Tuning a minibinder against ferredoxin

Our target is ferredoxin: MYKFIVDTHSNLCIKCKACEAICKNHNNVPPGIYRIRVITINEGKPGQLNIPMPCMHCSDPACLKVCPMDAIYKRSDGIVLVNKDNCIGCGYCSYACPFGAPQFEGSGAFGTKGKMDKCTFCVQPYEQKDENGNIIENEPIPRCAMVCPGGALLAGEASEIVRVFRERIRGYTAKELVEKVFMV

We start from this minibinder: PSEEEPVDKINYLNLMLIMLKYLLERLEKPESPIAKMPKAPEMIRETKRRIRRKKKRLIRYYEQL

This is the structural model for those sequences.
């Protein structure tokens, strides 16, 4: 199962926005929206925290449940995707997502339909055919995590990114990790 | 249990704790508009209660990793 871990316990994100830039350029993200955004809290103050926020590709995605057109689906590997042909732009998925991941082409919508767009775990195109005509799903290459200089964003198979995260937190109890949120 | 569910909960609960921390900071700053509301003392108590509850939940999910 492919997942992200957003690692906030060490304030690793430096607000460089390389993740935003590579995502927009490589995935041809429409103007005016972002599949990943750096959220800054307490900017310019003690306790400033920068959070790179993509779609979390949830195990039980609220966006999928609320879609009236069944436009949102989950691959067998856990990646949540949108079929834009079925999307009517109603915004229900955006209201249901606790991370704000669904985007709609907003400010420049003249001549566009404002269909939902979100992080695909860099699977574009979603599928292709092999030499024998078999449909194969493209392998995810999470470029945002690859370019993150602080390592604030882990992306990959759940077991592998959990292993990496456990190594980072080895010196802390679970209680100590939770309390670090309140020590900045 | 699948490693996917603990990861989902950690991402969610950690974000919620961060947001509750900032809400509490605002409620406790006397110059902020929200701190001037008549209900601000009750909001502080409720915010602290929610923080305690989410801390306990997040601890359990970290222990499952």
């Amino acid at each position: 199962m492919y997942k992200f871990i957003v690692d906030t316990h060490s304030n690793l994100c430096i607000k460089c926005k390389a993740c935003e830039a590579i995502c927009k350029n490589h995935n041809n993200v429409p103007p005016g929206i972002y599949r990943i955004r750096v959220i800054t809290i307490n900017e310019g103050k003690p306790g400033q925290l920068n959070i790179p926020m993509p779609c979390m590709h949830c195990s039980d995605p609220a966006c999928l449940k609320v879609c009236p057109m069944d436009a949102i689906y989950k691959r067998s590997d856990g990646i949540v995707l949108v079929n834009k042909d079925n999307c009517i732009g109603c915004g229900y998925c955006s209201y249901a997502c606790p991370f704000g991941a669904p985007q709609f082409e907003g400010s420049g919508a003249f001549g566009t339909k404002g269909k939902m767009d979100k992080c695909t775990f860099c699977v574009q195109p979603y599928e292709q055919k092999d030499e024998n005509g078999n449909i194969i799903e493209n392998e995810p290459i999470p470029r945002c995590a690859m370019v993150c200089p602080g390592g604030a964003l882990l992306a990959g198979e759940a077991s592998e990114i959990v292993r990496v995260f456990r190594e980072r937190i080895r010196g802390y109890t679970a209680k100590e990790l939770v309390e670090k949120v309140f020590m900045v | 249990p699948s490693e996917e569910e603990p990861v989902d909960k950690i991402n969610y609960l950690n974000l919620m704790l961060i947001m509750l921390k900032y809400l509490l900071e605002r409620l406790e700053k006397p110059e902020s508009p929200i701190a001037k509301m008549p209900k601000a003392p009750e909001m502080i108590r409720e915010t602290k209660r929610r923080i305690r509850r989410k801390k306990k939940r997040l601890i359990r999910y970290y222990e499952q990793l």

Every structure and binding outcome here is a computed prediction, and nothing has been measured in an assay.

The first variant combines N11Q, Y12E and L15M in the binder's first helix. All three original residues touch target F99, and N11 also hydrogen-bonds to the backbone of target F4 and V6. Predicted binding is better than that of the starting design. The pose shifts: Q11 rests on target I5, E12 only grazes F99, and M15 lies against target V6, M53, M56 and F99. Flexible methionine may fit this greasy patch better, though we cannot separate the substitutions. This becomes the parent, the best design so far, on which we build.

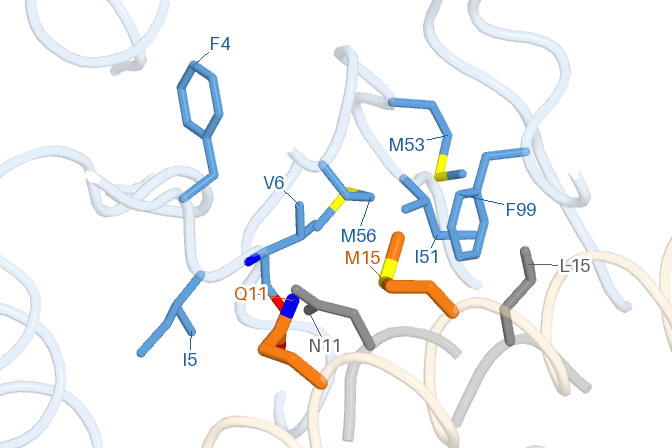
L15M and N11Q near target I5, V6, M53 and F99, with old side chains gray, new ones orange and target residues blue. Only one of the repeated predictions is pictured each time, with dashes for its possible hydrogen bonds; the discussion ignores those that don't recur across predictions.

Next come E25D, K55M and Q64M. E25 touches target I41 and N42. In the second helix, K55 lies on target V178 and F182 and pairs with E179, while Q64 has no lasting contact. Together, the substitutions are predicted to help binding. D25 gains a salt bridge to target K45, M55 nestles among target V178, E179, F182 and M183, and M64 stays free. That largely nonpolar patch plausibly prefers methionine to lysine. All three carry forward.

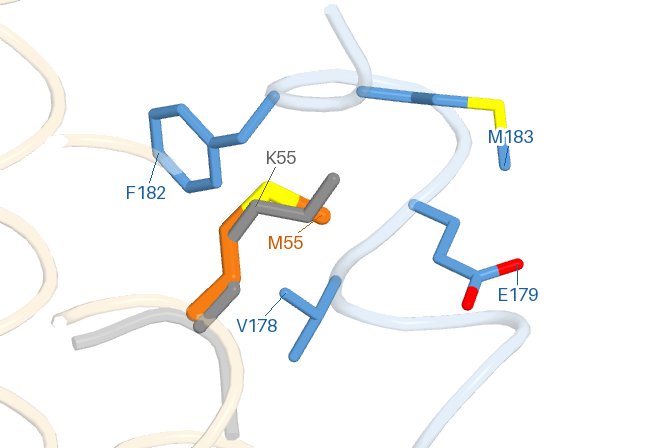
K55M beside target V178, E179, F182 and M183.

Now take I18V, E28D and Y62F. I18 sits among target T8, I39, I41, I51 and F182, E28 pairs with target K45, and Y62 covers a patch including target F165 and L177. In the prediction, this variant underperforms the parent by a wide margin. No reliable pose emerges, so contacts cannot tell us why. We keep the parent.

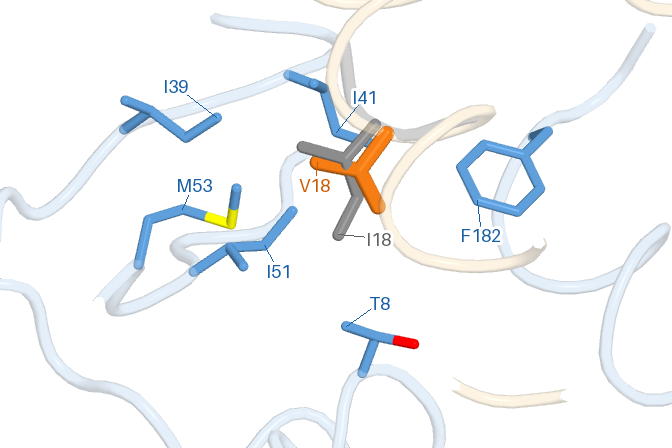
I18V with target T8, I39, I41, I51 and F182.

I18V returns, now with I59F and L65E. I18 occupies the same cluster, I59 touches target A174, K175 and V178, and L65 leans on target R166. Introducing these is expected to lower binding. V18 reaches target M53 but loses T8, I39 and I41, and F59 loses target V178. E65 forms a salt bridge with target R166, which apparently cannot repay the lost packing.

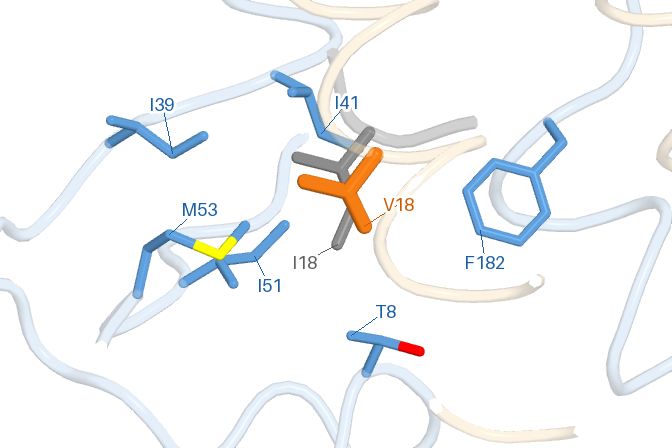
I18V with target I41, I51, M53 and F182.

What about L17Y alone? The parent's leucine rests against target F182. Compared with the parent, this variant shows a large loss of predicted affinity. It cannot be placed on the target with confidence, so we can only suspect that tyrosine is too bulky or too polar here.

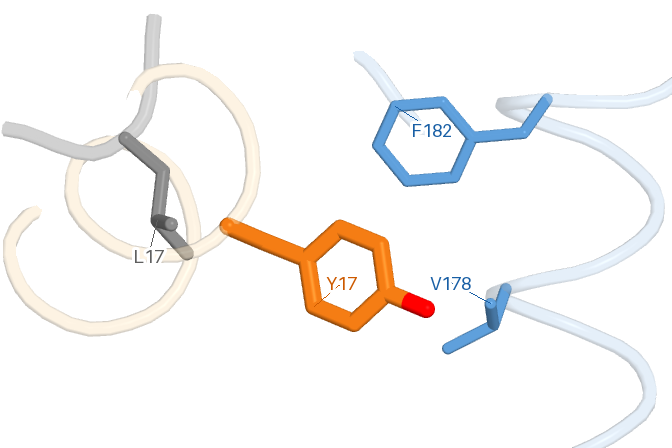
L17Y beside target V178 and F182.

Consider Q11V, K21R and E28I. Q11 touches target I5 and hydrogen-bonds to the V6 backbone, K21 lies along target I41, F182 and V184, and E28 pairs with target K45. Basically, these push predicted binding downward. V11 loses the hydrogen bond, R21 leaves target F182 and V184 while staying near the like-charged K45, and I28 gives up the salt bridge. Any of these losses could matter.

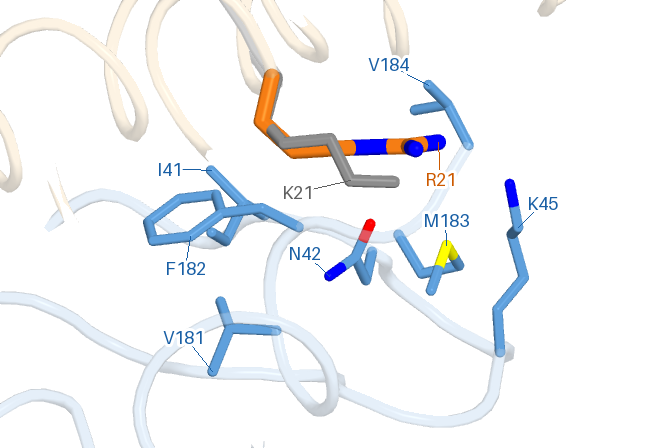
K21R with target I41, N42, K45, F182 and V184.

On the second helix, L58K replaces a leucine that touches target V178 and F182. This substitution is predicted to hinder binding. The lysine keeps V178 but loses F182, and its charge is probably unwelcome beside such nonpolar neighbors.

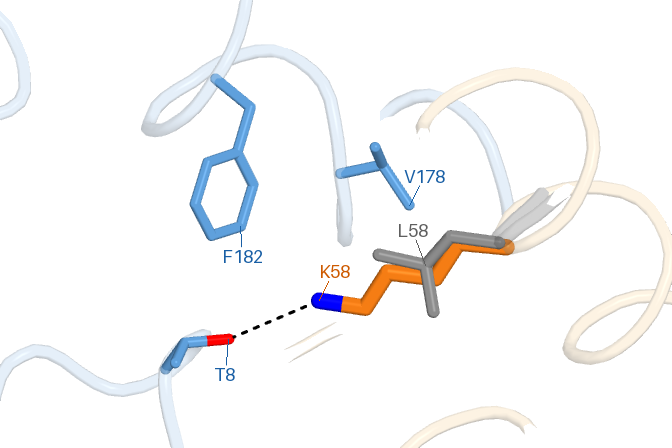
L58K with target T8, V178 and F182.

We turn to Q11Y, L17D and M55G. Q11 contacts target I5 and V6, while L17 and M55 both touch target F182. As modelled, the variant falls far short of the parent. Y11 reaches target A158, I161 and V162, and D17 hydrogen-bonds to target T8. But D17 leaves F182, and G55 hardly brushes it. Stripping nonpolar side chains from around that ring likely outweighs the new contacts, and glycine may also weaken the binder's helix.

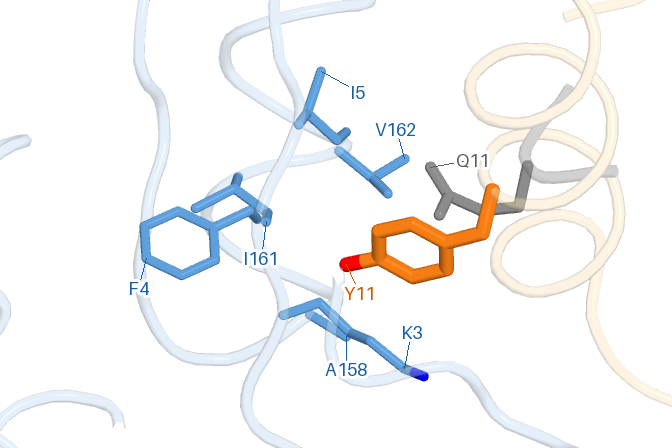
Q11Y with target K3, I5, A158, I161 and V162, the old binder overlaid on the new pose.

I10V shortens a first-helix residue that touches target F165. We expect this substitution to leave binding essentially intact. Valine makes no persistent contact, which suggests that this particular touch on F165 is dispensable. The parent stays.

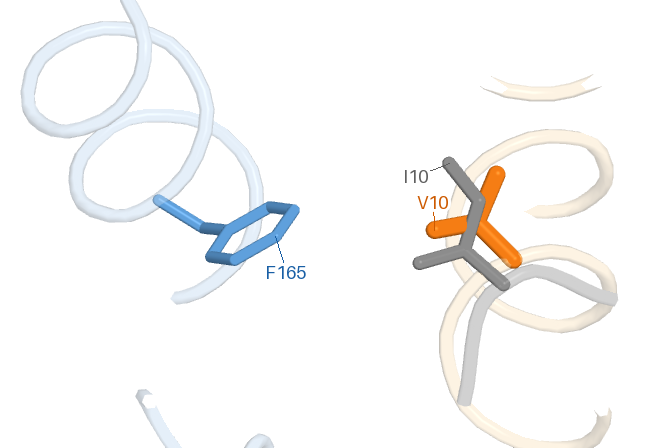
I10V beside target F165.

M55K restores the starting lysine, where methionine now meets target V178, E179, F182 and M183. Relative to the parent, computed affinity drops sharply. Lysine makes a salt bridge with target E179 and hydrogen bonds to the target backbone, but loses M183. Those polar bonds probably fail to cover the cost of drawing a charge out of water. Because this substitution stands alone, it singles out M55 as important to the parent.

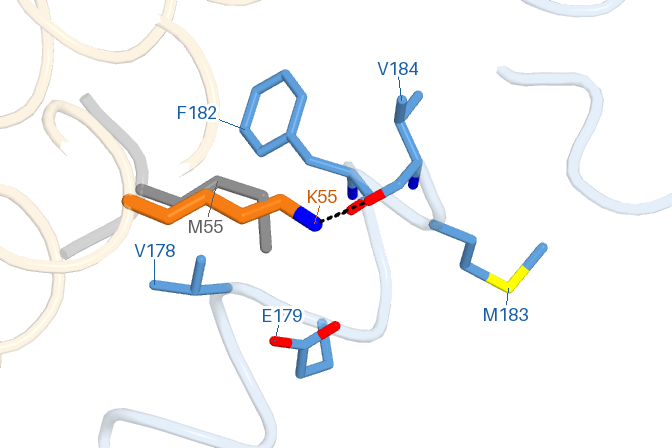
M55K with target V178, E179, F182, M183 and V184.

E3R reverses a charge near the binder's amino terminus, where the parent has no stable target contact. In short, predicted binding barely moves. Arginine finds no lasting partner either, presumably why the charge matters little, and we retain E3.

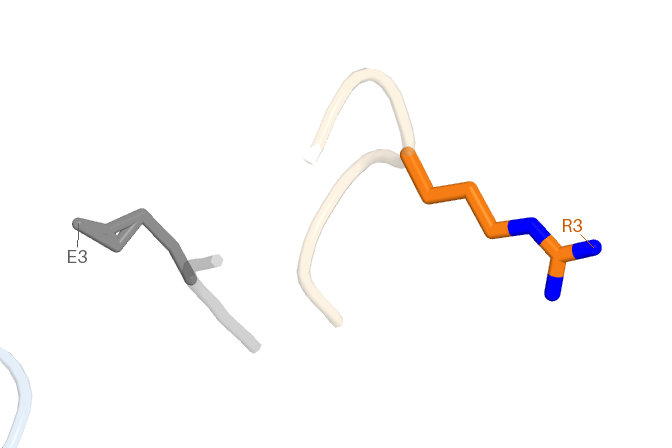
E3R, with the old binder overlaid on the new pose and no target residue near enough to draw.

Nearby, P6I replaces a proline that also makes no sustained contact. Predicted binding is better than the parent's. Isoleucine stays off the target too, so direct contacts do not explain the gain. However, binder E3 now touches target V162, and binder E4 meets target A158 and S159. Removing proline may let the start of the helix settle more favorably. This is our new parent.

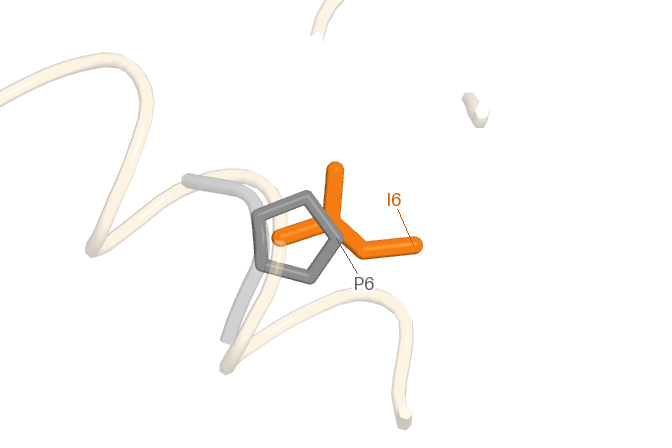
P6I, with no target residue near enough to draw.

Now we have L17Q, I18T and Y22F. L17 and I18 share target F182, I18 also meets target T8, I41 and I51, and Y22 covers target I39 and I41. The set is predicted to hinder binding severely. The binder shifts, with Q17 at target T8 and I51, T18 at target F99, and F22 disengaged. Making the two nonpolar residues polar likely undoes the central packing, though Y22F may contribute.

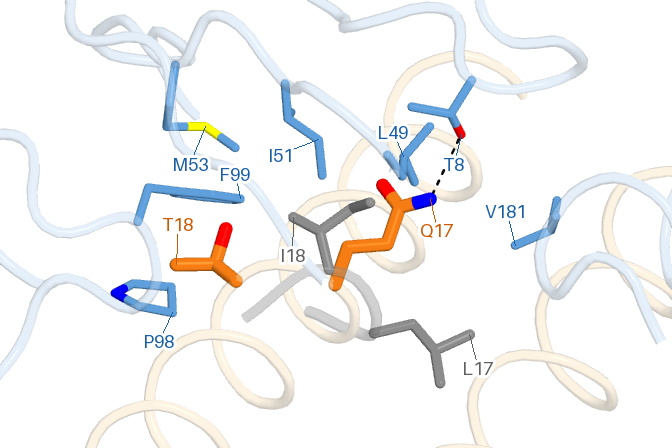
I18T and L17Q with target T8, I51, M53 and F99.

Another variant carries E4N, Q11L and L65K. E4 touches target A158 and hydrogen-bonds to the S159 backbone, Q11 rests on target I5, and L65 on target R166. By prediction, it underperforms the parent. N4 merely skims target V162, L11 moves to target F165, and K65 to target I169. The lost hydrogen bond may hurt, as may repulsion between the new lysine and target R166.

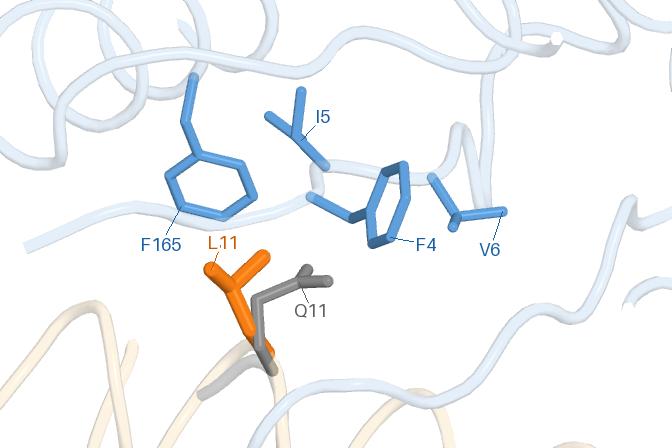
Q11L with target F4, I5, V6 and F165.

Take V7K, I18N and K48R. V7 lies against target V162 and F165, I18 occupies its mostly nonpolar cluster, and K48 touches target V184. Introducing these is expected to lower binding greatly. There is no trustworthy pose to inspect, but charged or polar groups at two greasy sites are plausible culprits.

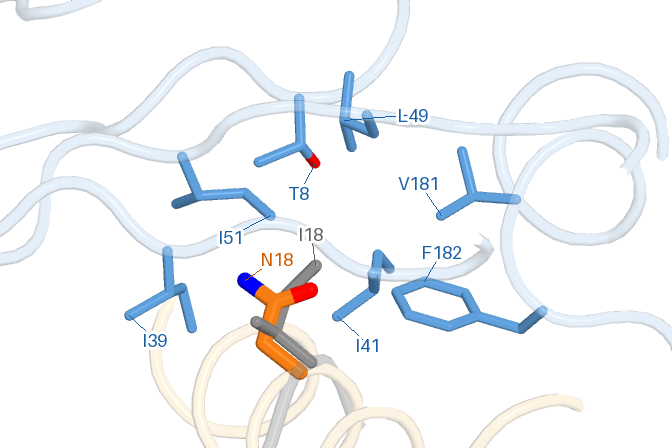
I18N with target T8, I41, I51 and F182, the variant overlaid on the earlier design's pose.

E63L changes a second-helix residue that only brushes target A174. Compared with the parent, predicted affinity is essentially unchanged. Leucine does settle against A174, but this peripheral contact seems to add little, and it is not kept.

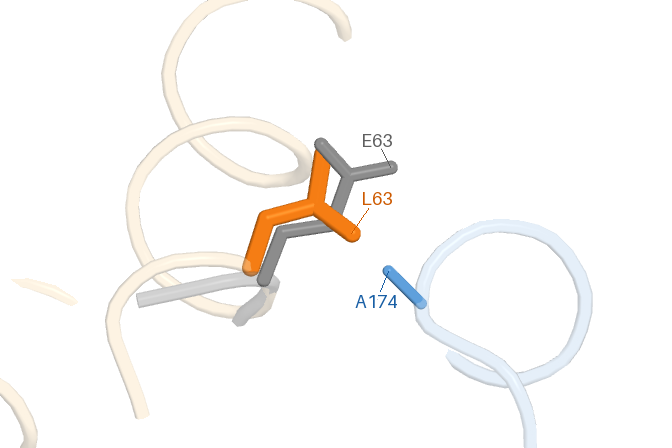
E63L beside target A174.

The best design overall therefore carries P6I, N11Q, Y12E, L15M, E25D, K55M and Q64M. It is predicted to bind far better than the start, with a confidently modelled interface.

Here is its sequence: PSEEEIVDKIQELNMMLIMLKYLLDRLEKPESPIAKMPKAPEMIRETKRRIRRKMKRLIRYYEML

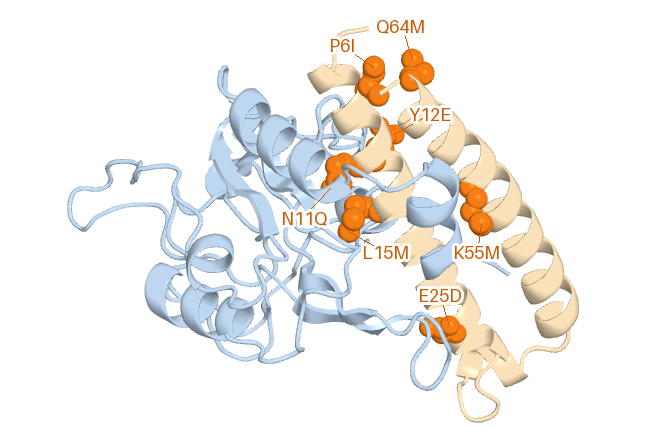
The final complex, with the target pale blue, the binder pale orange and side chains that differ from the start as orange spheres.

So what does this target want? The predictions favor nonpolar side chains around target F182 and V178: leucine at binder positions 17 and 58, and methionine at 55, each supported by a single substitution. They also favor keeping isoleucine at 18, although it is only ever changed alongside other residues. In the best design, binder M15 covers the patch around target M53 and F99, while binder I59 and Y62 extend the packing around target V178.

Around that core, the favored design places acidic D25 and E28 near target K45, keeps glutamine at 11, and has isoleucine rather than proline at 6. Binder positions 3, 10 and 63 tolerate the changes tried. The predictions argue against lysine at 55 or 58, tyrosine at 17, and probably smaller or polar residues at 17 and 18. Where a variant gains a salt bridge but gives up nonpolar packing in this core, they favor keeping the packing.